The target was tubulin-specific chaperone A.

Target sequence: MDIIYKMEADNKRQLKIKSGVVKRITREHDSYQKEIQKDKDRIEKLRDNNGGEHAIRKQEEVLQETIQMIPNTKKRLQDALEDLCNFMKENDTDQEMISSEEWAESNRIVEQAREVFF

Starting antibody Fv, numbered sequentially along each chain: VH: QVQLVQSGAEVKKPGASVKVSCKASGYTFNKGWMNWVRQAPGQGLEWMGWIDPESGLTNYAQKVQGRVTMTADTSTSTAYMDLRSLRSDDTAVYYCARLGASRRADGETRQAVWGQGTTVTVSS VL: DIVMTQTPLSLSVTPGQPASISCKSSQSSKFPSGFLSLYWYLQKPGQPPQLLIYEASNRASGVPDRFSGSGSGTDFTLKISRVEAEDVGIYYCMQLGLTTATFGQGTKVEIK

Folding the sequences together gives this model.
């Protein structure tokens, strides 16, 4: 196998790995947002049904623990996104890379990840 | 309860292959990456790699690159680790694990959990 | 490759006394964002590892408050304020990189 061919295959593999990490952390963020909404809905149901103050207070503690995951998840996403974007910039003149399906998918992942910050 | 249940102990000869299974329950299998970690007798923990069950994407530790294949079957929520060309220094307990953050709440994606381990013995 | 070095490798402690374990990484466990990607595990005899501390200083669910983690950059410490018999086992630090994971070599903690 040609050494140049191995180097190009490794770059596509690295692209897939780096974009996979970004996609995973974006999904984790979305999961925490869904948990937060479920926790808020549960608290409202307890209040609407005159639930005990102990039950409401305990559920509010759970909500706050989940909310606290968001800043750290965003930091992890920021770091992974920067790593991916830097790698893509290093390879943005490589025609085989930029014409690949892996590159197109990576751009979609970057776009979706950036929405977390707006 | 999030749980990882691994296949049973294996005894193999040098040059053979072993395939360890890891069945997950209590969370959405596709949402978490599955890591494999091994521990030789009297030794520390050694990370082997991970698989993303949704896409099949893998990343392997350099030491086992070329000899390991990690796969996942989403229909059965089961991850597999296949190690080929076994040597005596592959004798170890093999764990599947979800690594990373763990905070006790109802969220599935936060819980670090390890399988019970699978002993693989490679001897003549 | 990242190398995680733990000291001491073995620690014998009188019950009720404090213990401290150091973990040093060859590359920073602090990402540009400020995220600390350092974790502590305890492997009790005959058991798989269990998470004690995540993100350098946060106790995992169910972990007693006698366990605390601290540090930044390349130097991290796990402290046990009062060692109990149930704390015996091997303690590992672990760094989660963006795409890999690396464990320290472990610190065996015993009661003398």
């Amino acid at each position: 196998m040609d050494i140049i061919y191995k180097m190009e295959a490794d770059n596509k593999r690295q692209l897939k790995i780096k974009s996979g990490v970004v996609k995973r952390i974006t999904r984790e963020h979305d999961s925490y947002q869904k948990e937060i909404q479920k926790d808020k809905d549960r608290i409202e149901k307890l209040r609407d049904n005159n639930g005990g103050e102990h039950a409401i207070r305990k559920q509010e503690e759970v909500l706050q623990e989940t909310i606290q995951m968001i800043p750290n998840t965003k930091k992890r996403l920021q770091d992974a996104l920067e790593d991916l974007c830097n790698f893509m910039k290093e390879n943005d003149t490589d025609q085989e890379m930029i014409s690949s399906e892996e590159w197109a998918e990576s751009n979609r992942i970057v776009e979706q990840a950036r929405e977390v910050f707006f | 309860q999030v749980q990882l249940v691994q296949s049973g102990a294996e005894v193999k000869k040098p040059g053979a292959s072993v395939k360890v299974s890891c069945k997950a329950s209590g969370y959405t299998f596709n949402k978490g990456w599955m890591n494999w970690v091994r521990q030789a007798p009297g030794q520390g923990l050694e990370w082997m790699g991970w698989i993303d069950p949704e896409s099949g994407l893998t990343n392997y530790a350099q030491k086992v690159q070329g000899r390991v294949t990690m796969t996942a079957d989403t229909s059965t929520s089961t991850a597999y680790m296949d190690l080929r060309s076994l040597r005596s220094d592959d004798t170890a307990v093999y764990y599947c694990a979800r690594l990373g953050a763990s905070r006790r709440a109802d969220g599935e994606t936060r819980q670090a959990v390890w399988g019970q381990g699978t002993t693989v013995t490679v001897s003549s | 490759d990242i190398v995680m070095t733990q000291t001491p490798l073995s620690l014998s402690v009188t019950p009720g006394q404090p213990a401290s374990i150091s973990c040093k990484s060859s590359q920073s466990s602090k990402f540009p964002s400020g995220f600390l990607s350092l974790y502590w595990y305890l492997q009790k005899p005959g058991q798989p590892p269990q998470l004690l501390i995540y993100e350098a200083s946060n106790r995992a669910s169910g972990v007693p408050d006698r366990f605390s983690g601290s540090g930044s950059g390349t130097d991290f410490t796990l402290k046990i304020s009062r060692v109990e018999a149930e704390d015996v086992g091997i303690y590992y630090c672990m760094q989660l990189g963006l795409t890999t994971a690396t464990f320290g070599q472990g610190t065996k903690v015993e009661i003398k």

Every structure and binding outcome described here came from computation, not from experiment.

## Mutant 1

H:Leu57Asn + L:Leu98Ile changed a leucine in each antibody chain (H: is heavy, L: is light, and unprefixed residues are the target's). H:Leu57 had rested against Lys16 and Ile17, and L:Leu98 against Ala80 and Asp83. Predicted binding was far weaker than for the starting design, which was retained. The mutant could not be placed reliably on the target. A polar amide may have suited Ile17 poorly, or isoleucine's different branching may have disturbed the fit.

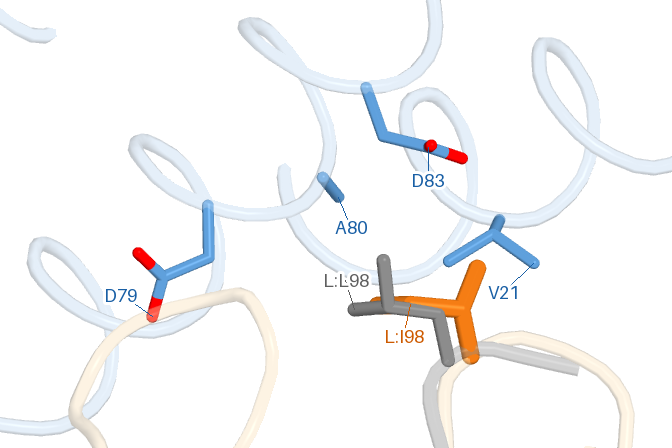
L:Leu98Ile is overlaid on the earlier pose, with the old side chain gray, the new one orange, and target residues Val21, Asp79, Ala80 and Asp83 blue. Each close-up shows one of several predicted models, with close polar atoms joined by dashes; some don't hold up in repeat predictions, and the text doesn't count them.

## Mutant 2

In H:Thr109Leu + L:Phe35Glu, the original threonine had only grazed Ser31 and Tyr32, whereas the phenylalanine had lain against Asn72 and Arg76. This mutant ranked far lower than the starting design, and no trustworthy complex emerged. Although glutamate can pair with arginine, a charge may have been a poor substitute for the ring's broad packing surface.

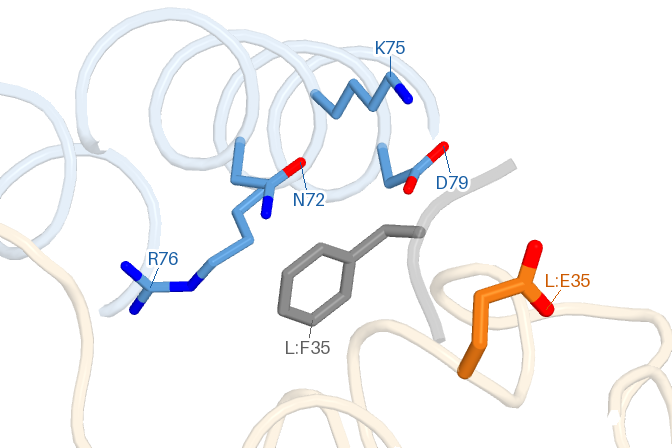
L:Phe35Glu is overlaid on the earlier pose beside Asn72, Lys75, Arg76 and Asp79.

## Mutant 3

L:Phe35Ile + L:Glu55Lys replaced the same ring and a glutamate that had hydrogen-bonded to Asn72. The pair was predicted to impair binding severely, so the starting design stood. With no dependable pose, the cause was uncertain. The ring may again have been missed, and lysine may have been unwelcome near the basic Lys75 and Arg76.

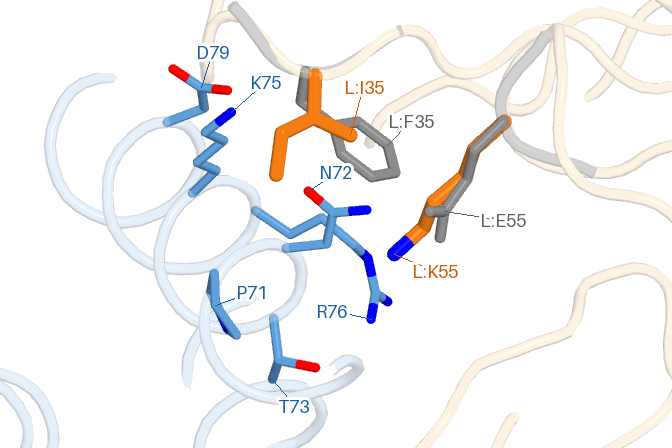
L:Phe35Ile + L:Glu55Lys is overlaid on the earlier pose near Asn72, Lys75, Arg76 and Asp79.

## Mutant 4

H:Lys31Thr + H:Ala105Arg altered a lysine that had brushed Ser31 and an alanine with no lasting target contact. Predicted affinity was higher, and this mutant became the best design so far, carrying both mutations forward. Neither new residue touched the target consistently, although L:Pro32 now packed against Asp79. The contacts did not clearly explain the gain, which may have been indirect.

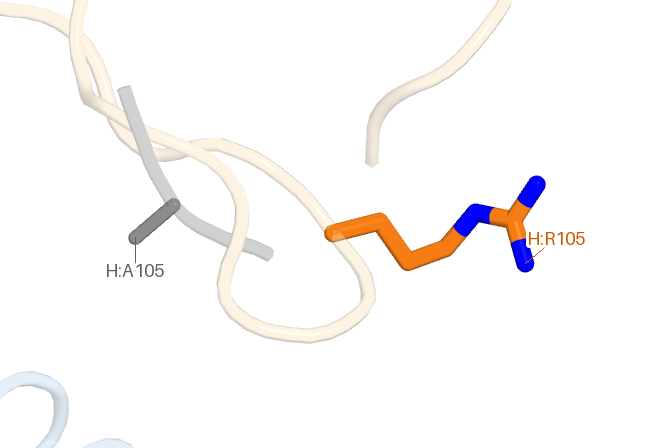
H:Ala105Arg is shown with the old binder overlaid on the new pose and no target residue close enough to draw.

## Mutant 5

H:Arg104Ile + H:Glu108Tyr removed two charges from CDR-H3. The arginine had lightly touched Glu35, and the glutamate had lacked a regular partner. The mutant ranked higher than mutant 4 and replaced it as the best design so far.

H:Ile104 made no persistent contact, and H:Tyr108 only skimmed Val62. Elsewhere, Arg24 gained salt bridges to H:Asp52 and H:Glu54 and a hydrogen bond to the H:Asn30 backbone. This network plausibly outweighed the contacts lost between H:Trp33 and Gly20, L:Ser33 and the Lys75 backbone, and L:Phe35 and Asn72. Neither mutation could be credited alone.

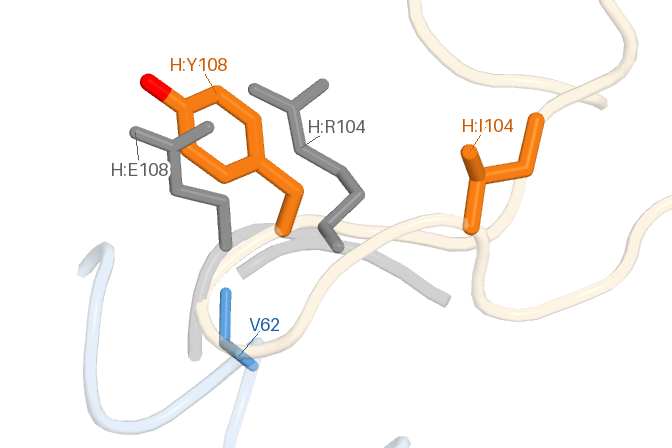
H:Arg104Ile + H:Glu108Tyr is shown with Val62.

## Mutant 6

H:Trp33Gly + L:Phe31Leu exchanged two aromatic residues. The tryptophan had packed against Val21 and Arg24, while the phenylalanine had just reached Asp79. Predicted binding was much weaker than for mutant 5. The antibody adopted a different pose, with a backbone-to-backbone hydrogen bond between H:Gly33 and Phe117, and L:Leu31 against Arg114. Losing the large indole probably removed an anchor for the original site.

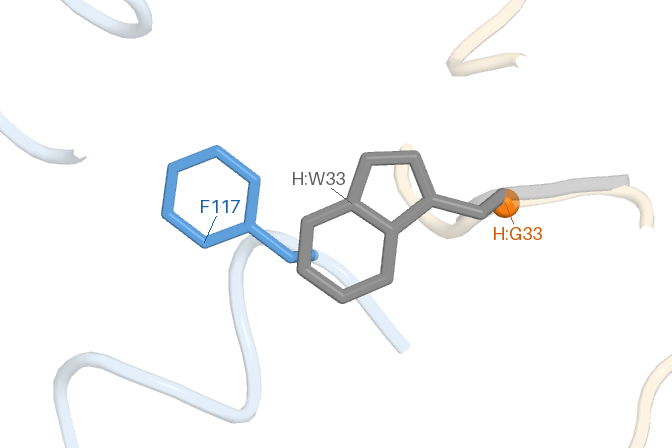
H:Trp33Gly is shown with Phe117, the old binder overlaid on the new pose.

## Mutant 7

H:Asn30Thr + H:Trp33Gly combined the same tryptophan mutation with replacement of the asparagine whose backbone had bonded to Arg24. It ranked lower than mutant 5. The pose shifted, H:Thr30 had no stable contact, and H:Gly33 merely grazed Phe117. The Arg24 salt bridges disappeared, as did H:Arg103 packing against Tyr32, suggesting that the tryptophan had helped position the wider interface.

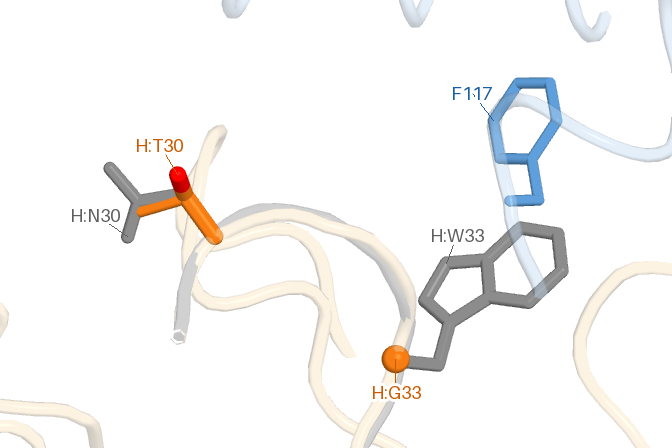
H:Asn30Thr + H:Trp33Gly is shown with Phe117, the old binder overlaid on the new pose.

## Mutant 8

H:Gly32Pro + L:Phe31Leu changed residues that had made only glancing contact with Arg24 and Asp79, respectively. Relative to mutant 5, predicted affinity was lower. L:Leu31 packed against Asp79, and the Gly20 and Asn72 packing returned, but Arg24 lost its bonds to H:Asn30, H:Asp52 and H:Glu54. Proline restricts the backbone far more than glycine and may have reshaped the loop beside Arg24.

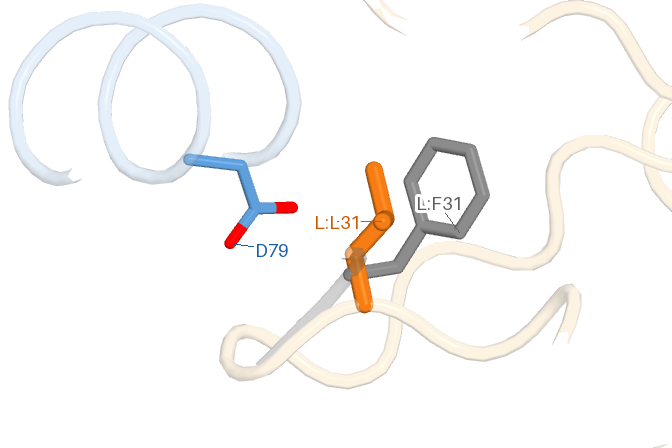
L:Phe31Leu is shown beside Asp79.

## Mutant 9

H:Trp33Gly + H:Ser55Thr took the indole away from Val21 and Arg24 and enlarged a serine that had no consistent contact. The result ranked far below mutant 5, and its position on the target was unresolved. Every mutant containing H:Trp33Gly had fared poorly despite different accompanying mutations, which implicated the loss of tryptophan, although it was never tested alone.

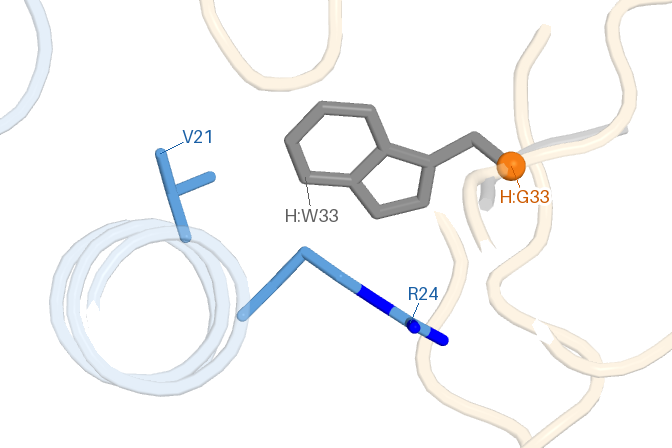
H:Trp33Gly is overlaid on the earlier pose beside Val21 and Arg24.

## Mutant 10

H:Glu54Ser + L:Phe31Ser introduced two small hydroxyl side chains. The glutamate had formed salt bridges with Arg24 and Arg27, and the phenylalanine had brushed Asp79. Predicted binding was weaker than for mutant 5. H:Ser54 hydrogen-bonded to both arginines, L:Ser31 bonded to and packed against Asp79, and L:Ser33 regained its bond to the Lys75 backbone. These hydrogen bonds apparently could not make up for the lost charge pairing, the lost ring, or both.

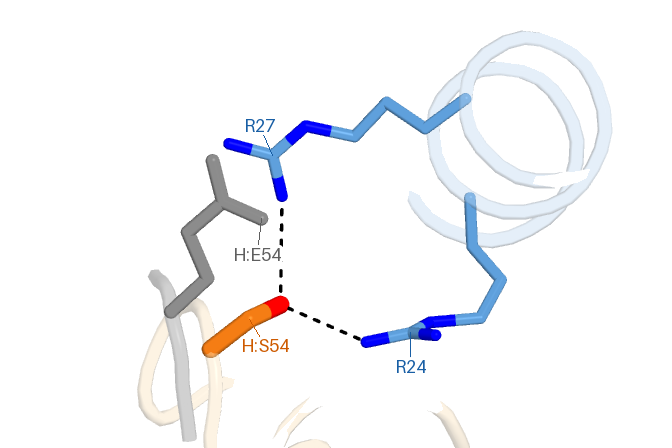
H:Glu54Ser is shown with Arg24 and Arg27.

## Mutant 11

H:Arg103Ile + L:Ser33Gln altered CDR-H3 and CDR-L1. The arginine had packed against Tyr32, Thr66 and Met69, forming a salt bridge with Glu35 and a hydrogen bond with Thr66. The serine had touched Lys75 and bonded to Asp79 through both backbone and side chain. Predicted affinity was far lower than for mutant 5.

In a shifted pose, neither replacement kept hold of the target. Isoleucine presumably lacked the reach and charge of arginine, while glutamine may have been too long for the serine's place.

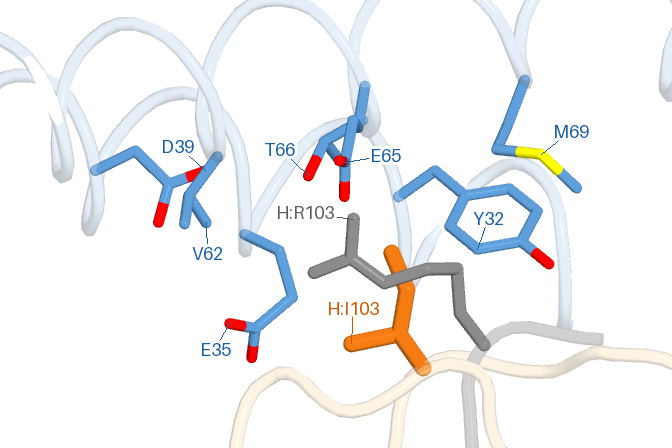
H:Arg103Ile is shown with target residues including Tyr32, Glu35, Thr66 and Met69.

## Mutant 12

In H:Tyr108Trp + L:Pro32Leu, the outgoing tyrosine had skimmed Val62 and the proline had sat against Asp79. These mutations were predicted to impair binding greatly relative to mutant 5. H:Trp108 found no lasting partner, L:Leu32 scarcely reached Asp79, and H:Arg110 lost its packing against Met69. Such modest changes did not fully explain the drop, though proline's rigidity may have helped shape CDR-L1.

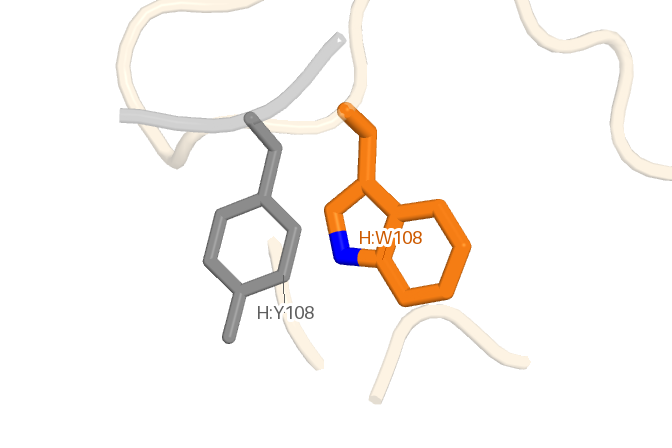
H:Tyr108Trp is shown with the old binder overlaid on the new pose and no target residue within drawing range.

## Mutant 13

H:Thr109Leu + L:Ser33Asn replaced a threonine that had grazed Val62 and Glu65 and the serine that had engaged Lys75 and Asp79. It ranked lower than mutant 5. H:Leu109 made no regular contact, whereas L:Asn33 kept the serine's interactions and added a bond to the Lys75 backbone. However, the pose shifted, and Arg24 lost its bonds to H:Asn30, H:Asp52 and H:Glu54. New contacts with Arg13, Glu82 and Asp83 seemingly did not compensate.

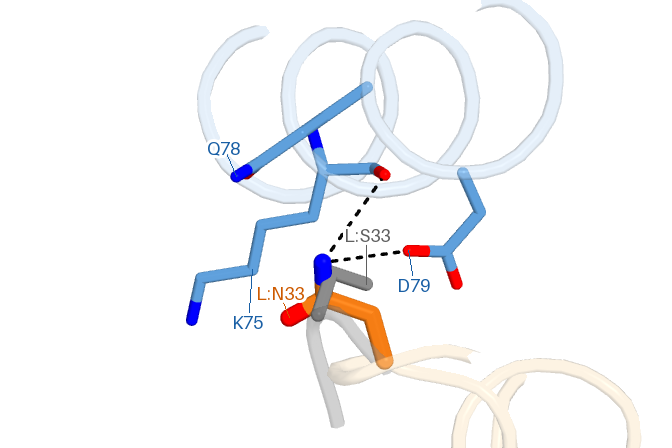
L:Ser33Asn is shown with Lys75, Gln78 and Asp79.

## Mutant 14

H:Asn59Tyr + H:Arg105Pro changed an asparagine lying against Ile17 and an arginine in faint contact with Glu35. Compared with mutant 5, predicted binding was weaker. H:Tyr59 still met Ile17, but H:Trp50 no longer did, and Arg24 lost H:Asn30 and H:Asp52 as partners. H:Pro105 had no sustained contact, while H:Arg103 gained a salt bridge to Asp39 but approached the like-charged Arg42. Tyrosine may have crowded its neighbors, or proline may have redirected CDR-H3.

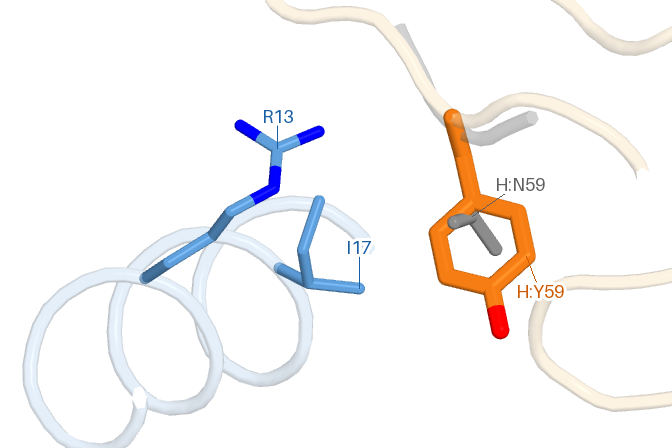
H:Asn59Tyr is shown with Arg13 and Ile17.

## Mutant 15

H:Leu57Ser + L:Pro32Arg made two nonpolar positions polar. The leucine had covered Lys16, Ile17 and Gly20, and the proline had rested on Asp79. The mutant ranked far lower than mutant 5. H:Ser57 only brushed Lys16, and H:Glu54 lost its salt bridge to Arg24. L:Arg32 grazed Gln78, Asp79 and Glu82 without forming a salt bridge. Close packing had probably been traded for loose polar contact.

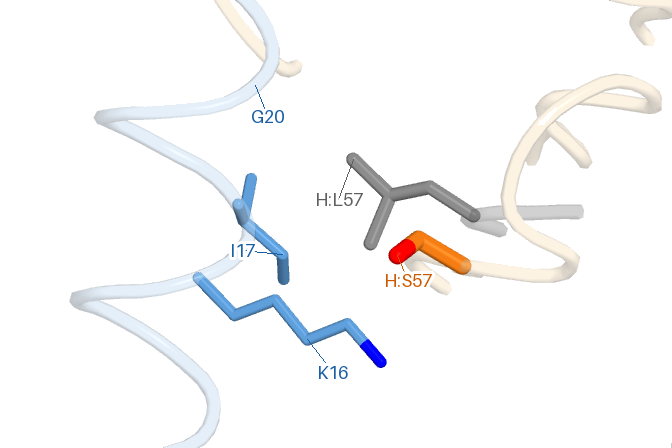
H:Leu57Ser is shown with Lys16, Ile17 and Gly20.

## What the predictions favored

The best design overall was mutant 5, which carried H:Lys31Thr + H:Arg104Ile + H:Ala105Arg + H:Glu108Tyr and had a confidently predicted interface.

Final sequence: VH: QVQLVQSGAEVKKPGASVKVSCKASGYTFNTGWMNWVRQAPGQGLEWMGWIDPESGLTNYAQKVQGRVTMTADTSTSTAYMDLRSLRSDDTAVYYCARLGASRIRDGYTRQAVWGQGTTVTVSS VL: DIVMTQTPLSLSVTPGQPASISCKSSQSSKFPSGFLSLYWYLQKPGQPPQLLIYEASNRASGVPDRFSGSGSGTDFTLKISRVEAEDVGIYYCMQLGLTTATFGQGTKVEIK

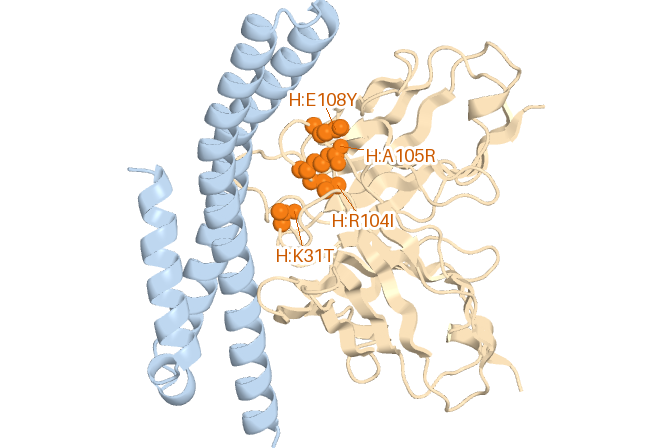
The final complex is shown with the target pale blue, the binder pale orange, and side chains that differ from the start as orange spheres.

On this helical surface, the predictions favored large hydrophobic side chains at H:Trp33, H:Trp50 and H:Leu57 over the patch around Ile17 and Val21. Beside it, they favored the acidic H:Asp52 and H:Glu54 against Arg24, with H:Glu54 also reaching Arg27. In CDR-H3, the long, basic H:Arg103 linked Glu35 to the surface around Tyr32 and Met69, while H:Arg110 lay against Glu65 and Met69.

In the light chain, the preferred arrangement placed rigid L:Pro32 and small, polar L:Ser33 at Asp79, aromatic L:Phe35 against Lys75 and Arg76, the hydrogen-bond acceptor L:Glu55 at Asn72, and nonpolar L:Leu98 over Ala80.

Because mutations came in pairs, these individual preferences remained inferences. Predicted gains arose from positions with little direct contact. The predictions disfavored removing the central aromatic rings, making packing residues polar, and accepting new contacts at the expense of the Arg24 network.